# Designing a Binder for an Acidic, Greasy Site on YbeY

The target was the rRNA maturation RNase YbeY from *Sphingorhabdus* sp., a member of a family of bacterial enzymes that help process ribosomal RNA. The binder was a minibinder of 63 residues. Every structure and every outcome below was computed, not measured, so however plausible the binding effects seem, they remain predictions.

Target sequence: MIDVELDMGVVWGNSDFGQSEVEKAVDAAVRFAGLPGLAEYPSPVEVSIKLTDNAEVRALNREWRDKDKPTNVLSFPMLEEDALQQLRHPNLASGSYFLSDAEKIKTLKQVQGDEQEMEMLLGDIILAYETCAAEAKEKDIPVAHHATHLVIHGMLHLLGHDHIEDDEAELMEALEVKALASIGLNNPYND

Starting binder sequence: MVEVRYYAGGRWRTITVLESELRRAPFPLLGYYVEELAAATDPEAAERLGRRIERILRVMRRQ

Backbone model:
């Protein structure tokens, strides 16, 4: 289970998009991200999500730009490629974890009282209300539905997916559609 | 060195962050959170930011 730390600005107060909706979006993204090691991770896994306004997103984008992110959502990943590969391909089919047998013995001796030291931070997802609301209005869908899609999109980025190449974009869109369908939302790419 | 404080659990908590840590990969927003905590006026927001900073530092310093 992913621990969602939500910071919700007052501008989102009438959006019908709060803690439970964000958690549903996060859980859906994780189910389809292709990281089986994440569900089996033995320590807390956290994501930080901030629902804010255009002014803050613009300031963050200016100073902390993610070169491939749309302006409606910013993602700041904290997992490096080696961690992603271990989560994608865990050696757990027979009860093996991420470590050799000798390393597992050493880790077991350290686990008591040290569980917090293994915690995993996925990163940050930051949404701007005004841009999200304008896009939702243009698509004639509820703000909450559009925001759900943007959170799923941002989560897939934190979990190592990208849409720079055409085949990567097709895969990522397919995962987004599946995640949305799993929580009862329509395909956003079918106009 | 930068110090920030927040109130939680019936006491003031102090967080000390090294300047070299504010921009250390892969924690791109630590400096941003430190600035937000220093400017915070809402106690609940301050506690969330303080706890977030502490988690980031705990993970970063484990190396």
């Amino acid at each position: 289970m992913i621990d969602v730390e939500l910071d919700m600005g007052v501008v989102w107060g009438n959006s019908d998009f709060g803690q439970s909706e964000v958690e549903k979006a996060v859980d859906a993204a994780v189910r389809f991200a292709g990281l089986p090691g994440l569900a089996e991770y033995p320590s807390p896994v956290e994501v930080s999500i901030k629902l804010t306004d255009n002014a803050e997103v613009r300031a963050l984008n200016r100073e902390w730009r993610d070169k491939d992110k749309p302006t409606n959502v910013l993602s700041f990943p904290m997992l490096e490629e080696d961690a992603l590969q271990q989560l994608r391909h865990p050696n757990l089919a027979s009860g093996s974890y991420f470590l050799s047998d000798a390393e597992k013995i050493k880790t077991l001796k350290q686990v008591q009282g040290d569980e917090q030291e293994m915690e995993m931070l996925l990163g940050d997802i930051i949404l701007a209300y005004e841009t999200c609301a304008a896009e939702a209005k243009e698509k004639d869908i509820p703000v909450a539905h559009h925001a759900t899609h943007l959170v799923i999109h941002g989560m897939l980025h934190l979990l190592g997916h990208d849409h720079i190449e055409d085949d990567e974009a097709e895969l990522m869109e397919a995962l987004e559609v599946k995640a949305l369908a799993s929580i009862g939302l329509n395909n956003p790419y079918n106009d | 060195m930068v110090e920030v404080r927040y109130y939680a659990g019936g006491r003031w908590r102090t967080i000390t962050v090294l300047e070299s840590e504010l921009r250390r990969a892969p924690f791109p927003l630590l400096g941003y959170y430190v600035e937000e905590l220093a400017a915070a006026t809402d106690p609940e927001a301050a506690e969330r930011l303080g706890r977030r900073i502490e988690r980031i530092l705990r993970v970063m310093r484990r190396q």

The site posed a mixed chemical problem. The target's Leu60, Trp64, Phe76 and Met78 offered greasy surface, while its Glu5, Asp7, Glu46, Glu80, Glu119 and Asp124 crowded the area with negative charge. Lys50 was a lone positive spot. The starting binder met the greasy part with a loop (Pro26 to Pro28) and the start of helix 2 (Leu29, Tyr32), and the acids with a row of arginines along helix 3. Each mutant below was compared with the working design, the best one so far.

## p.Leu29Ser

The swap at the start of helix 2 made a far poorer predicted binder, and the working design stayed as it was. Leu29 had packed against the target's Trp64, Phe76 and Asp124; with Ser29, the model found no pose it could trust. A small, polar serine probably could not replace leucine's greasy contact.

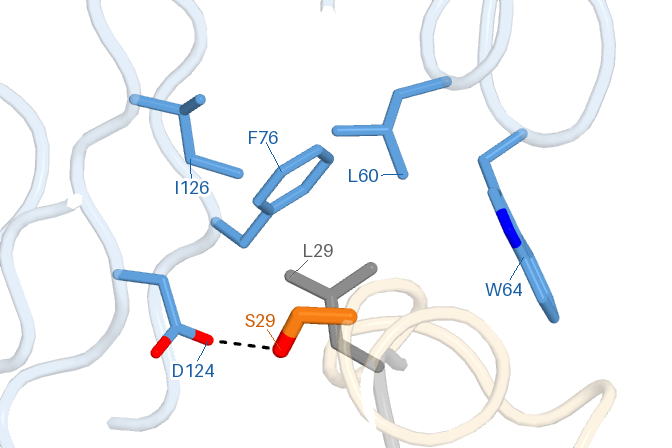
Close-up of p.Leu29Ser, with the old side chain in gray, the new one in orange and target residues including Trp64, Phe76 and Asp124 in blue. Only one of the repeated predictions is pictured each time, with dashes for its possible hydrogen bonds; the text goes by what most predictions agree on, which may be fewer bonds.

## p.Pro26Glu + p.Phe27Gly + p.Arg55His

This triple mutant was a large predicted loss and was set aside. In the loop, Pro26 had touched the target's Met78 and Glu80, and Phe27 had covered Met78. On helix 3, Arg55 had formed salt bridges with Glu5 and Glu46. No reliable placement emerged for the replacements. Glycine has no side chain to cover Met78, which may have contributed, but the three swaps cannot be separated.

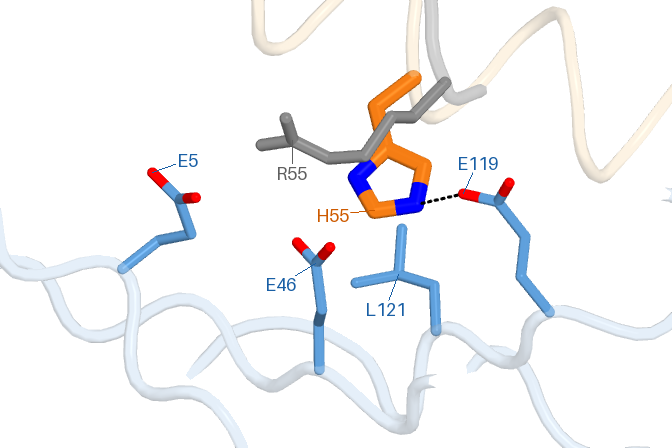
Close-up of p.Arg55His, with the target's Glu5, Glu46, Glu119 and Leu121.

## p.Leu29Val + p.Arg48Ile + p.Arg62Gln

Together these swaps gave a far poorer predicted binder, so none was kept. Leu29 had filled the greasy patch. On helix 3, Arg48 had paired with the target's Asp7, and the Arg62 side chain had hydrogen-bonded to the backbone of Gln116, Glu117 and Glu119. The mutant's own contacts could not be read with confidence. Removing two positive charges beside so many acids may have hurt, though no single swap can be blamed.

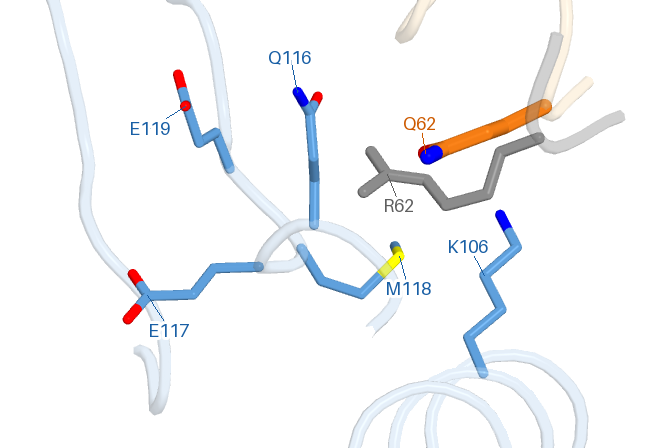
Close-up of p.Arg62Gln, with target residues including Gln116, Glu117, Met118 and Glu119.

## p.Leu29Phe + p.Tyr32His

This helix 2 pair was a poorer predicted binder, and the working design was unchanged. Leu29 had packed on Trp64, Phe76 and Asp124 of the target, while Tyr32 had hydrogen-bonded to Glu56 and rested on Leu60. The new side chains had no dependable position. Phenylalanine is bulkier than leucine and may have fitted less well, but the histidine could equally have been responsible.

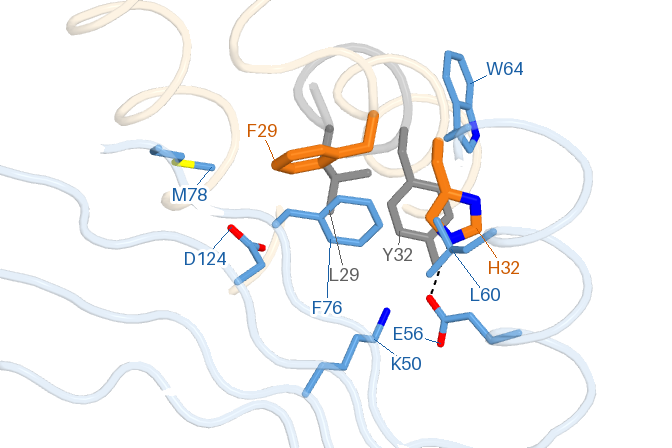
Close-up of p.Leu29Phe and p.Tyr32His, with target residues including Glu56, Leu60, Trp64 and Phe76.

## p.Arg23His

This single swap in helix 1 was a better predicted binder and was carried forward. Neither Arg23 nor His23 held a steady contact with the target, so the contacts do not explain the gain.

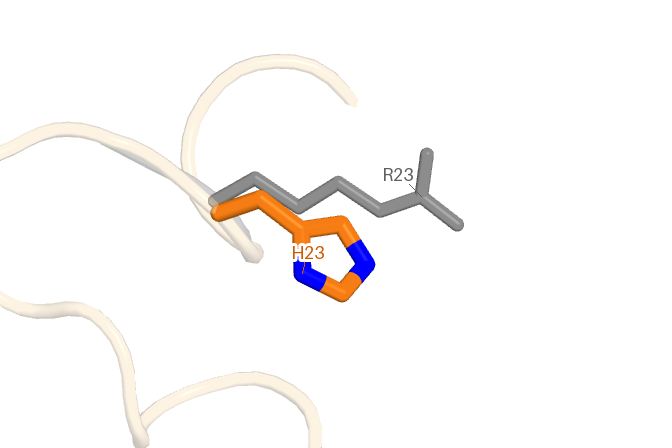
Close-up of p.Arg23His, where no target residue is close enough to be drawn.

## p.Pro28Val + p.Ala45Glu + p.Gly50Ala

The triple mutant was a far poorer predicted binder, leaving the His23 design in place. Pro28, in the loop before helix 2, had packed on the target's Phe76. Ala45 and Gly50, both on helix 3, had made no steady contact. The model gave no trustworthy view of the new side chains, and this mutant alone could not show which swap did the damage.

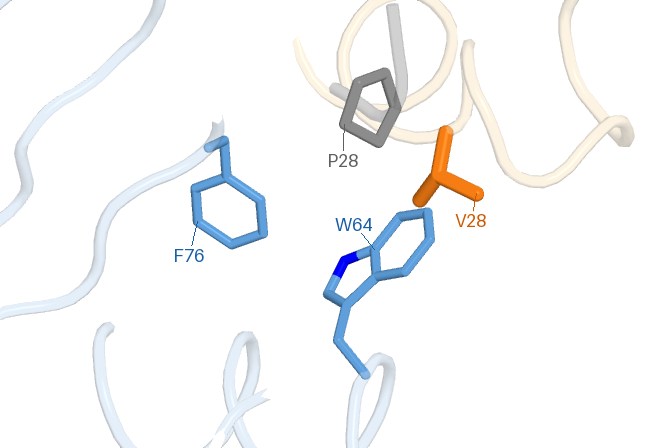
Close-up of p.Pro28Val, with the mutant laid onto the earlier design's pose near the target's Trp64 and Phe76.

## p.Pro28Val

Tested by itself, the loop swap was again a large predicted loss, and it was not kept. Pro28 had packed on Phe76 of the target, and Val28 could not be placed confidently. Valine is greasy too, so lost greasiness is an unlikely cause; a more flexible loop without the rigid proline is a possible one.

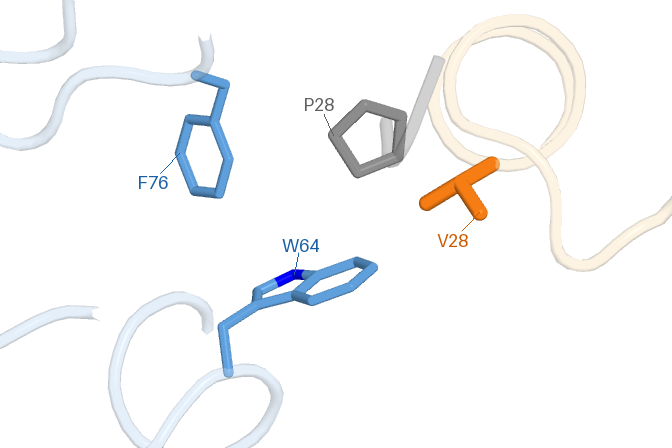
Close-up of p.Pro28Val alone, with the mutant laid onto the earlier design's pose near the target's Trp64 and Phe76.

## p.Ala25Pro + p.Pro28Val

This loop pair was a better predicted binder and became the working design. Pro28 had touched only Phe76, whereas Val28 packed on both Trp64 and Phe76 of the target. Residue 25 had no steady contact before or after. The model also showed the binder's Glu36 in a salt bridge with Lys50. Since Val28 had failed beside Ala25, the pairing mattered; perhaps Pro25 restored stiffness to the loop.

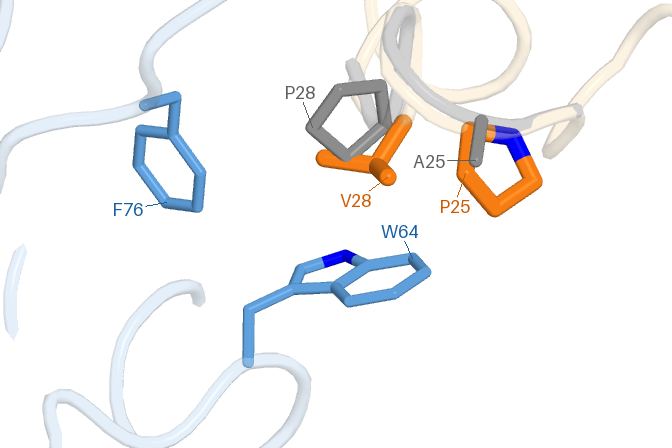
Close-up of p.Ala25Pro and p.Pro28Val, with the target's Trp64 and Phe76.

## p.Arg58Val

Here the mutant was a poorer predicted binder, and Arg58 stayed. On helix 3, Arg58 had formed a salt bridge with the target's Glu119; Val58 made no steady contact. An uncharged valine cannot pair with an acid, which probably accounts for the loss.

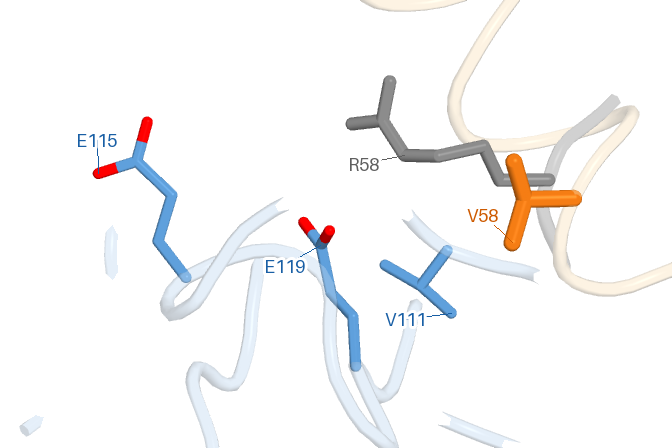
Close-up of p.Arg58Val, with the target's Val111, Glu115 and Glu119.

## p.Gly31Pro

This helix 2 swap came out level with the working design in the prediction and was not carried forward. Gly31 had made no steady contact, while Pro31 packed on the target's Trp64. Elsewhere, His23 lost its contact with Trp64 and Ile56 lost its contact with Leu121. The new contact may simply have been offset by those losses.

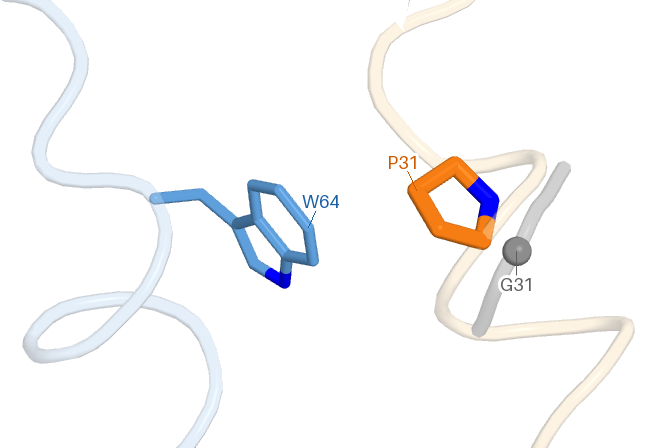
Close-up of p.Gly31Pro, with the target's Trp64.

## p.Val28Ile + p.Arg48Tyr

The two swaps produced a far poorer predicted binder, and neither was kept. Val28 had packed on Trp64 and Phe76 from the loop, and Arg48 had paired with Asp7 from helix 3. Where the new side chains would sit remained unclear. Tyrosine, being uncharged, could not have kept the salt bridge, but the isoleucine may also have played a part.

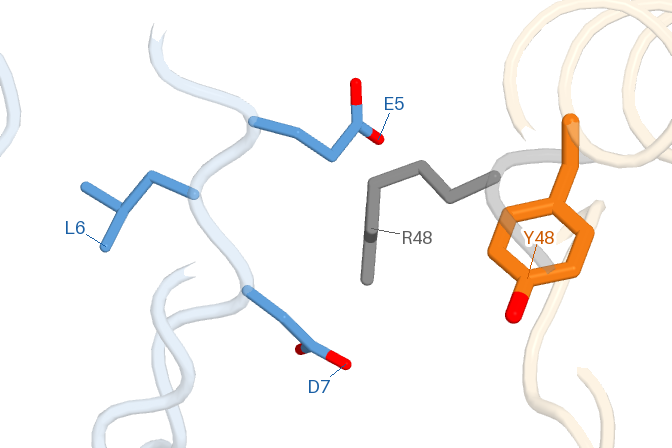
Close-up of p.Arg48Tyr, with the mutant laid onto the earlier design's pose near the target's Glu5, Leu6 and Asp7.

## p.His23Val + p.Arg48Asn

A large predicted loss followed from this pair, so the working design stood. His23 in helix 1 had by then been packing on the target's Trp64, and Arg48 had held its salt bridge with Asp7. Val23 and Asn48 both lacked steady contacts. Losing the charge pair may have mattered, but the two swaps were not separated.

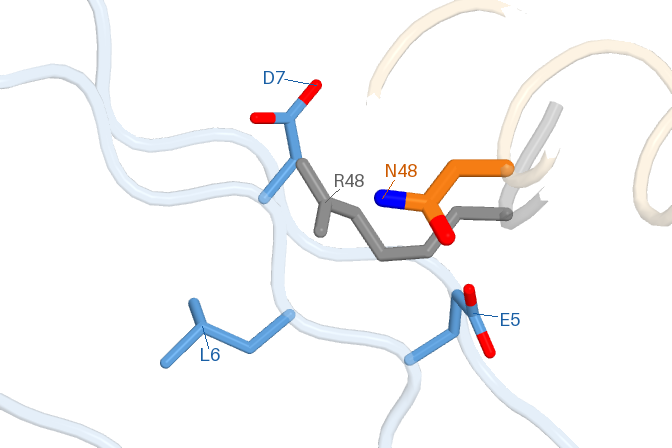
Close-up of p.Arg48Asn, with the target's Glu5, Leu6 and Asp7.

## p.Arg55Leu

This lone helix 3 swap gave a far poorer predicted binder and was dropped. Arg55 had bridged to Glu5 and Glu46 of the target and also packed on Glu119. No clear pose was found for Leu55. Leucine is about as long as it is greasy, but it carries no charge to satisfy this cluster of acids, the likeliest reason for the loss.

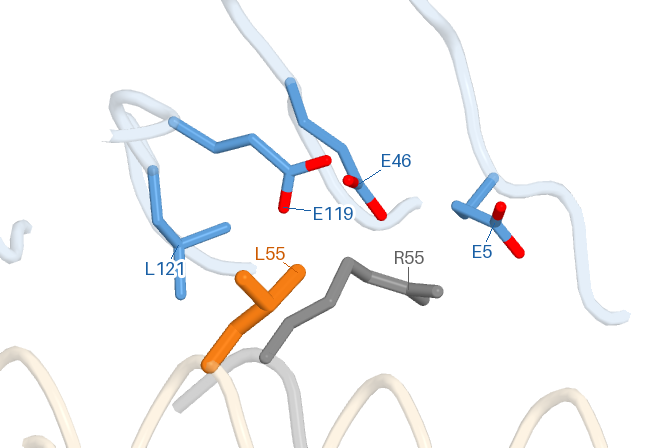
Close-up of p.Arg55Leu, with the target's Glu5, Glu46, Glu119 and Leu121.

## p.Leu29Met + p.Tyr32Ile + p.Glu36Trp

Three swaps along helix 2 made a far poorer predicted binder, and all were left out. Leu29 had packed on Phe76 and Asp124, Tyr32 had hydrogen-bonded to Glu56, and Glu36 had paired with Lys50 while lying near the like-charged Glu56. The mutant's contacts were not resolved. Tryptophan cannot form a salt bridge with lysine, a plausible part of the loss, but the shares are unknown.

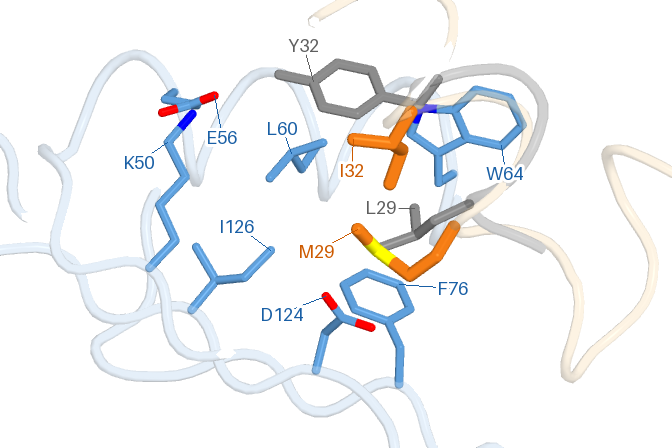
Close-up of p.Leu29Met and p.Tyr32Ile, with target residues including Glu56, Leu60, Phe76 and Asp124.

## p.Arg48Asn + p.Arg52Val + p.Arg55Tyr

Replacing three helix 3 arginines was a large predicted loss, and the working design kept them all. Arg48 had paired with the target's Asp7, Arg52 had hydrogen-bonded to Ser48, and Arg55 had bridged to Glu5 and Glu46. The replacements had no reliable pose. Removing three positive charges from an acidic surface probably hurt, in shares that cannot be assigned.

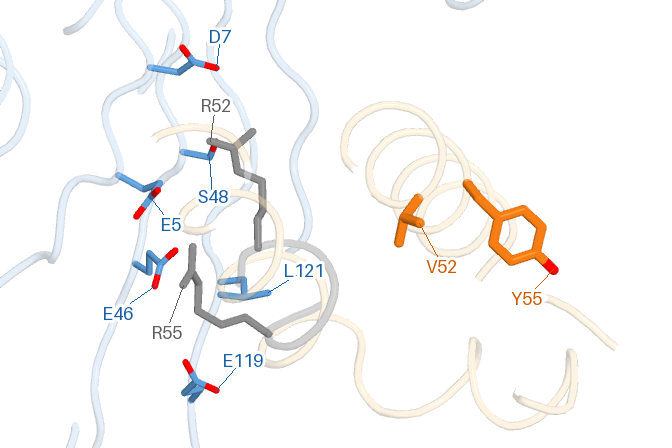
Close-up of p.Arg52Val and p.Arg55Tyr, with the mutant laid onto the earlier design's pose near target residues including Glu5, Glu46 and Ser48.

## p.Gly31Pro + p.Tyr32Thr + p.Gln63Arg

This triple mutant was a better predicted binder and became the working design. On helix 2, Pro31 made no steady contact, and Thr32 only grazed Lys50 and Glu56, where Tyr32 had hydrogen-bonded to Glu56 and packed on Leu60. At the binder's tail, Gln63 had been idle; Arg63 hydrogen-bonded to the backbone of Met78 and formed a salt bridge with Glu80. Those new contacts may have outweighed the lost ones, though the swaps were not separated.

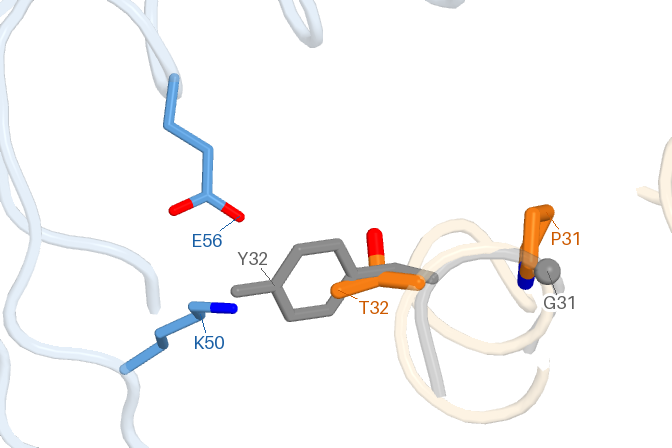
Close-up of p.Gly31Pro and p.Tyr32Thr, with the old binder laid onto the new pose near the target's Lys50 and Glu56.

## p.Ile56Val

The predicted binding was essentially unchanged, and Ile56 was retained. From helix 3, both isoleucine and the slightly smaller valine only brushed the target's Leu121. With so little contact at stake, a small trim probably had little to alter.

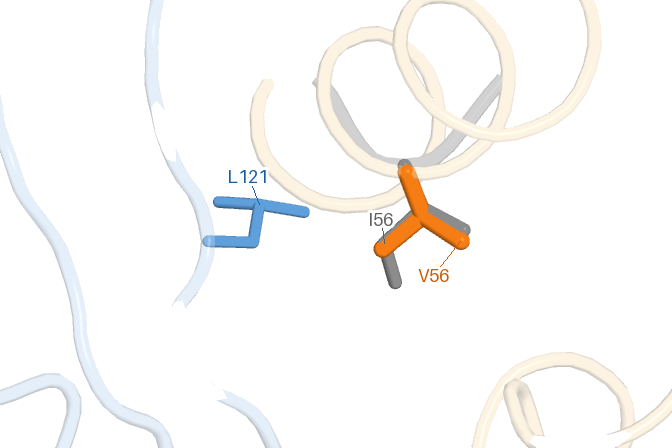
Close-up of p.Ile56Val, with the target's Leu121.

## The best design

The best design overall was the mutant that brought in Pro31, Thr32 and Arg63, on top of His23, Pro25 and Val28. It was a far better predicted binder than the starting design.

Final binder sequence: MVEVRYYAGGRWRTITVLESELHRPPFVLLPTYVEELAAATDPEAAERLGRRIERILRVMRRR

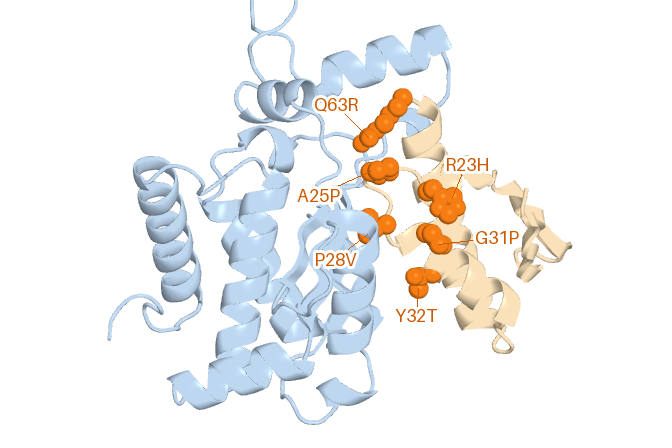
The whole final complex, with the target in pale blue, the binder in pale orange and the side chains that differ from the start shown as orange spheres.

## What this target wanted from a binder

The predictions favored a greasy contact at the loop and the start of helix 2. Leucine was the best choice seen at position 29: serine failed alone, while valine, phenylalanine and methionine failed only in company. Valine at 28 packed well on the target's Leu60, Trp64 and Phe76, but was favored only with Pro25 beside it. Phe27 covered Met78, and its one replacement, glycine, came in a losing group.

They also favored positive charge along helix 3, facing the target's acids. The evidence was firmest for Arg55 and Arg58, where single uncharged swaps lost. Arg52 and Arg62 made similar polar contacts in the final model, but were only tested in groups. Every swap of Arg48 lost in company too, yet it had no listed contact in the final model, so its role stayed uncertain. Arg63 looked useful against Glu80, and Glu36 suited Lys50, though neither was tested alone.

Other positions were more forgiving. Tyr32 could give way to threonine within a winning group, and valine matched isoleucine at 56. His23 helped for reasons the contacts did not show. What the predictions advised against was putting a small polar residue at 29, stripping charge from 55 or 58, or changing Pro28 to valine without support from the rest of the loop.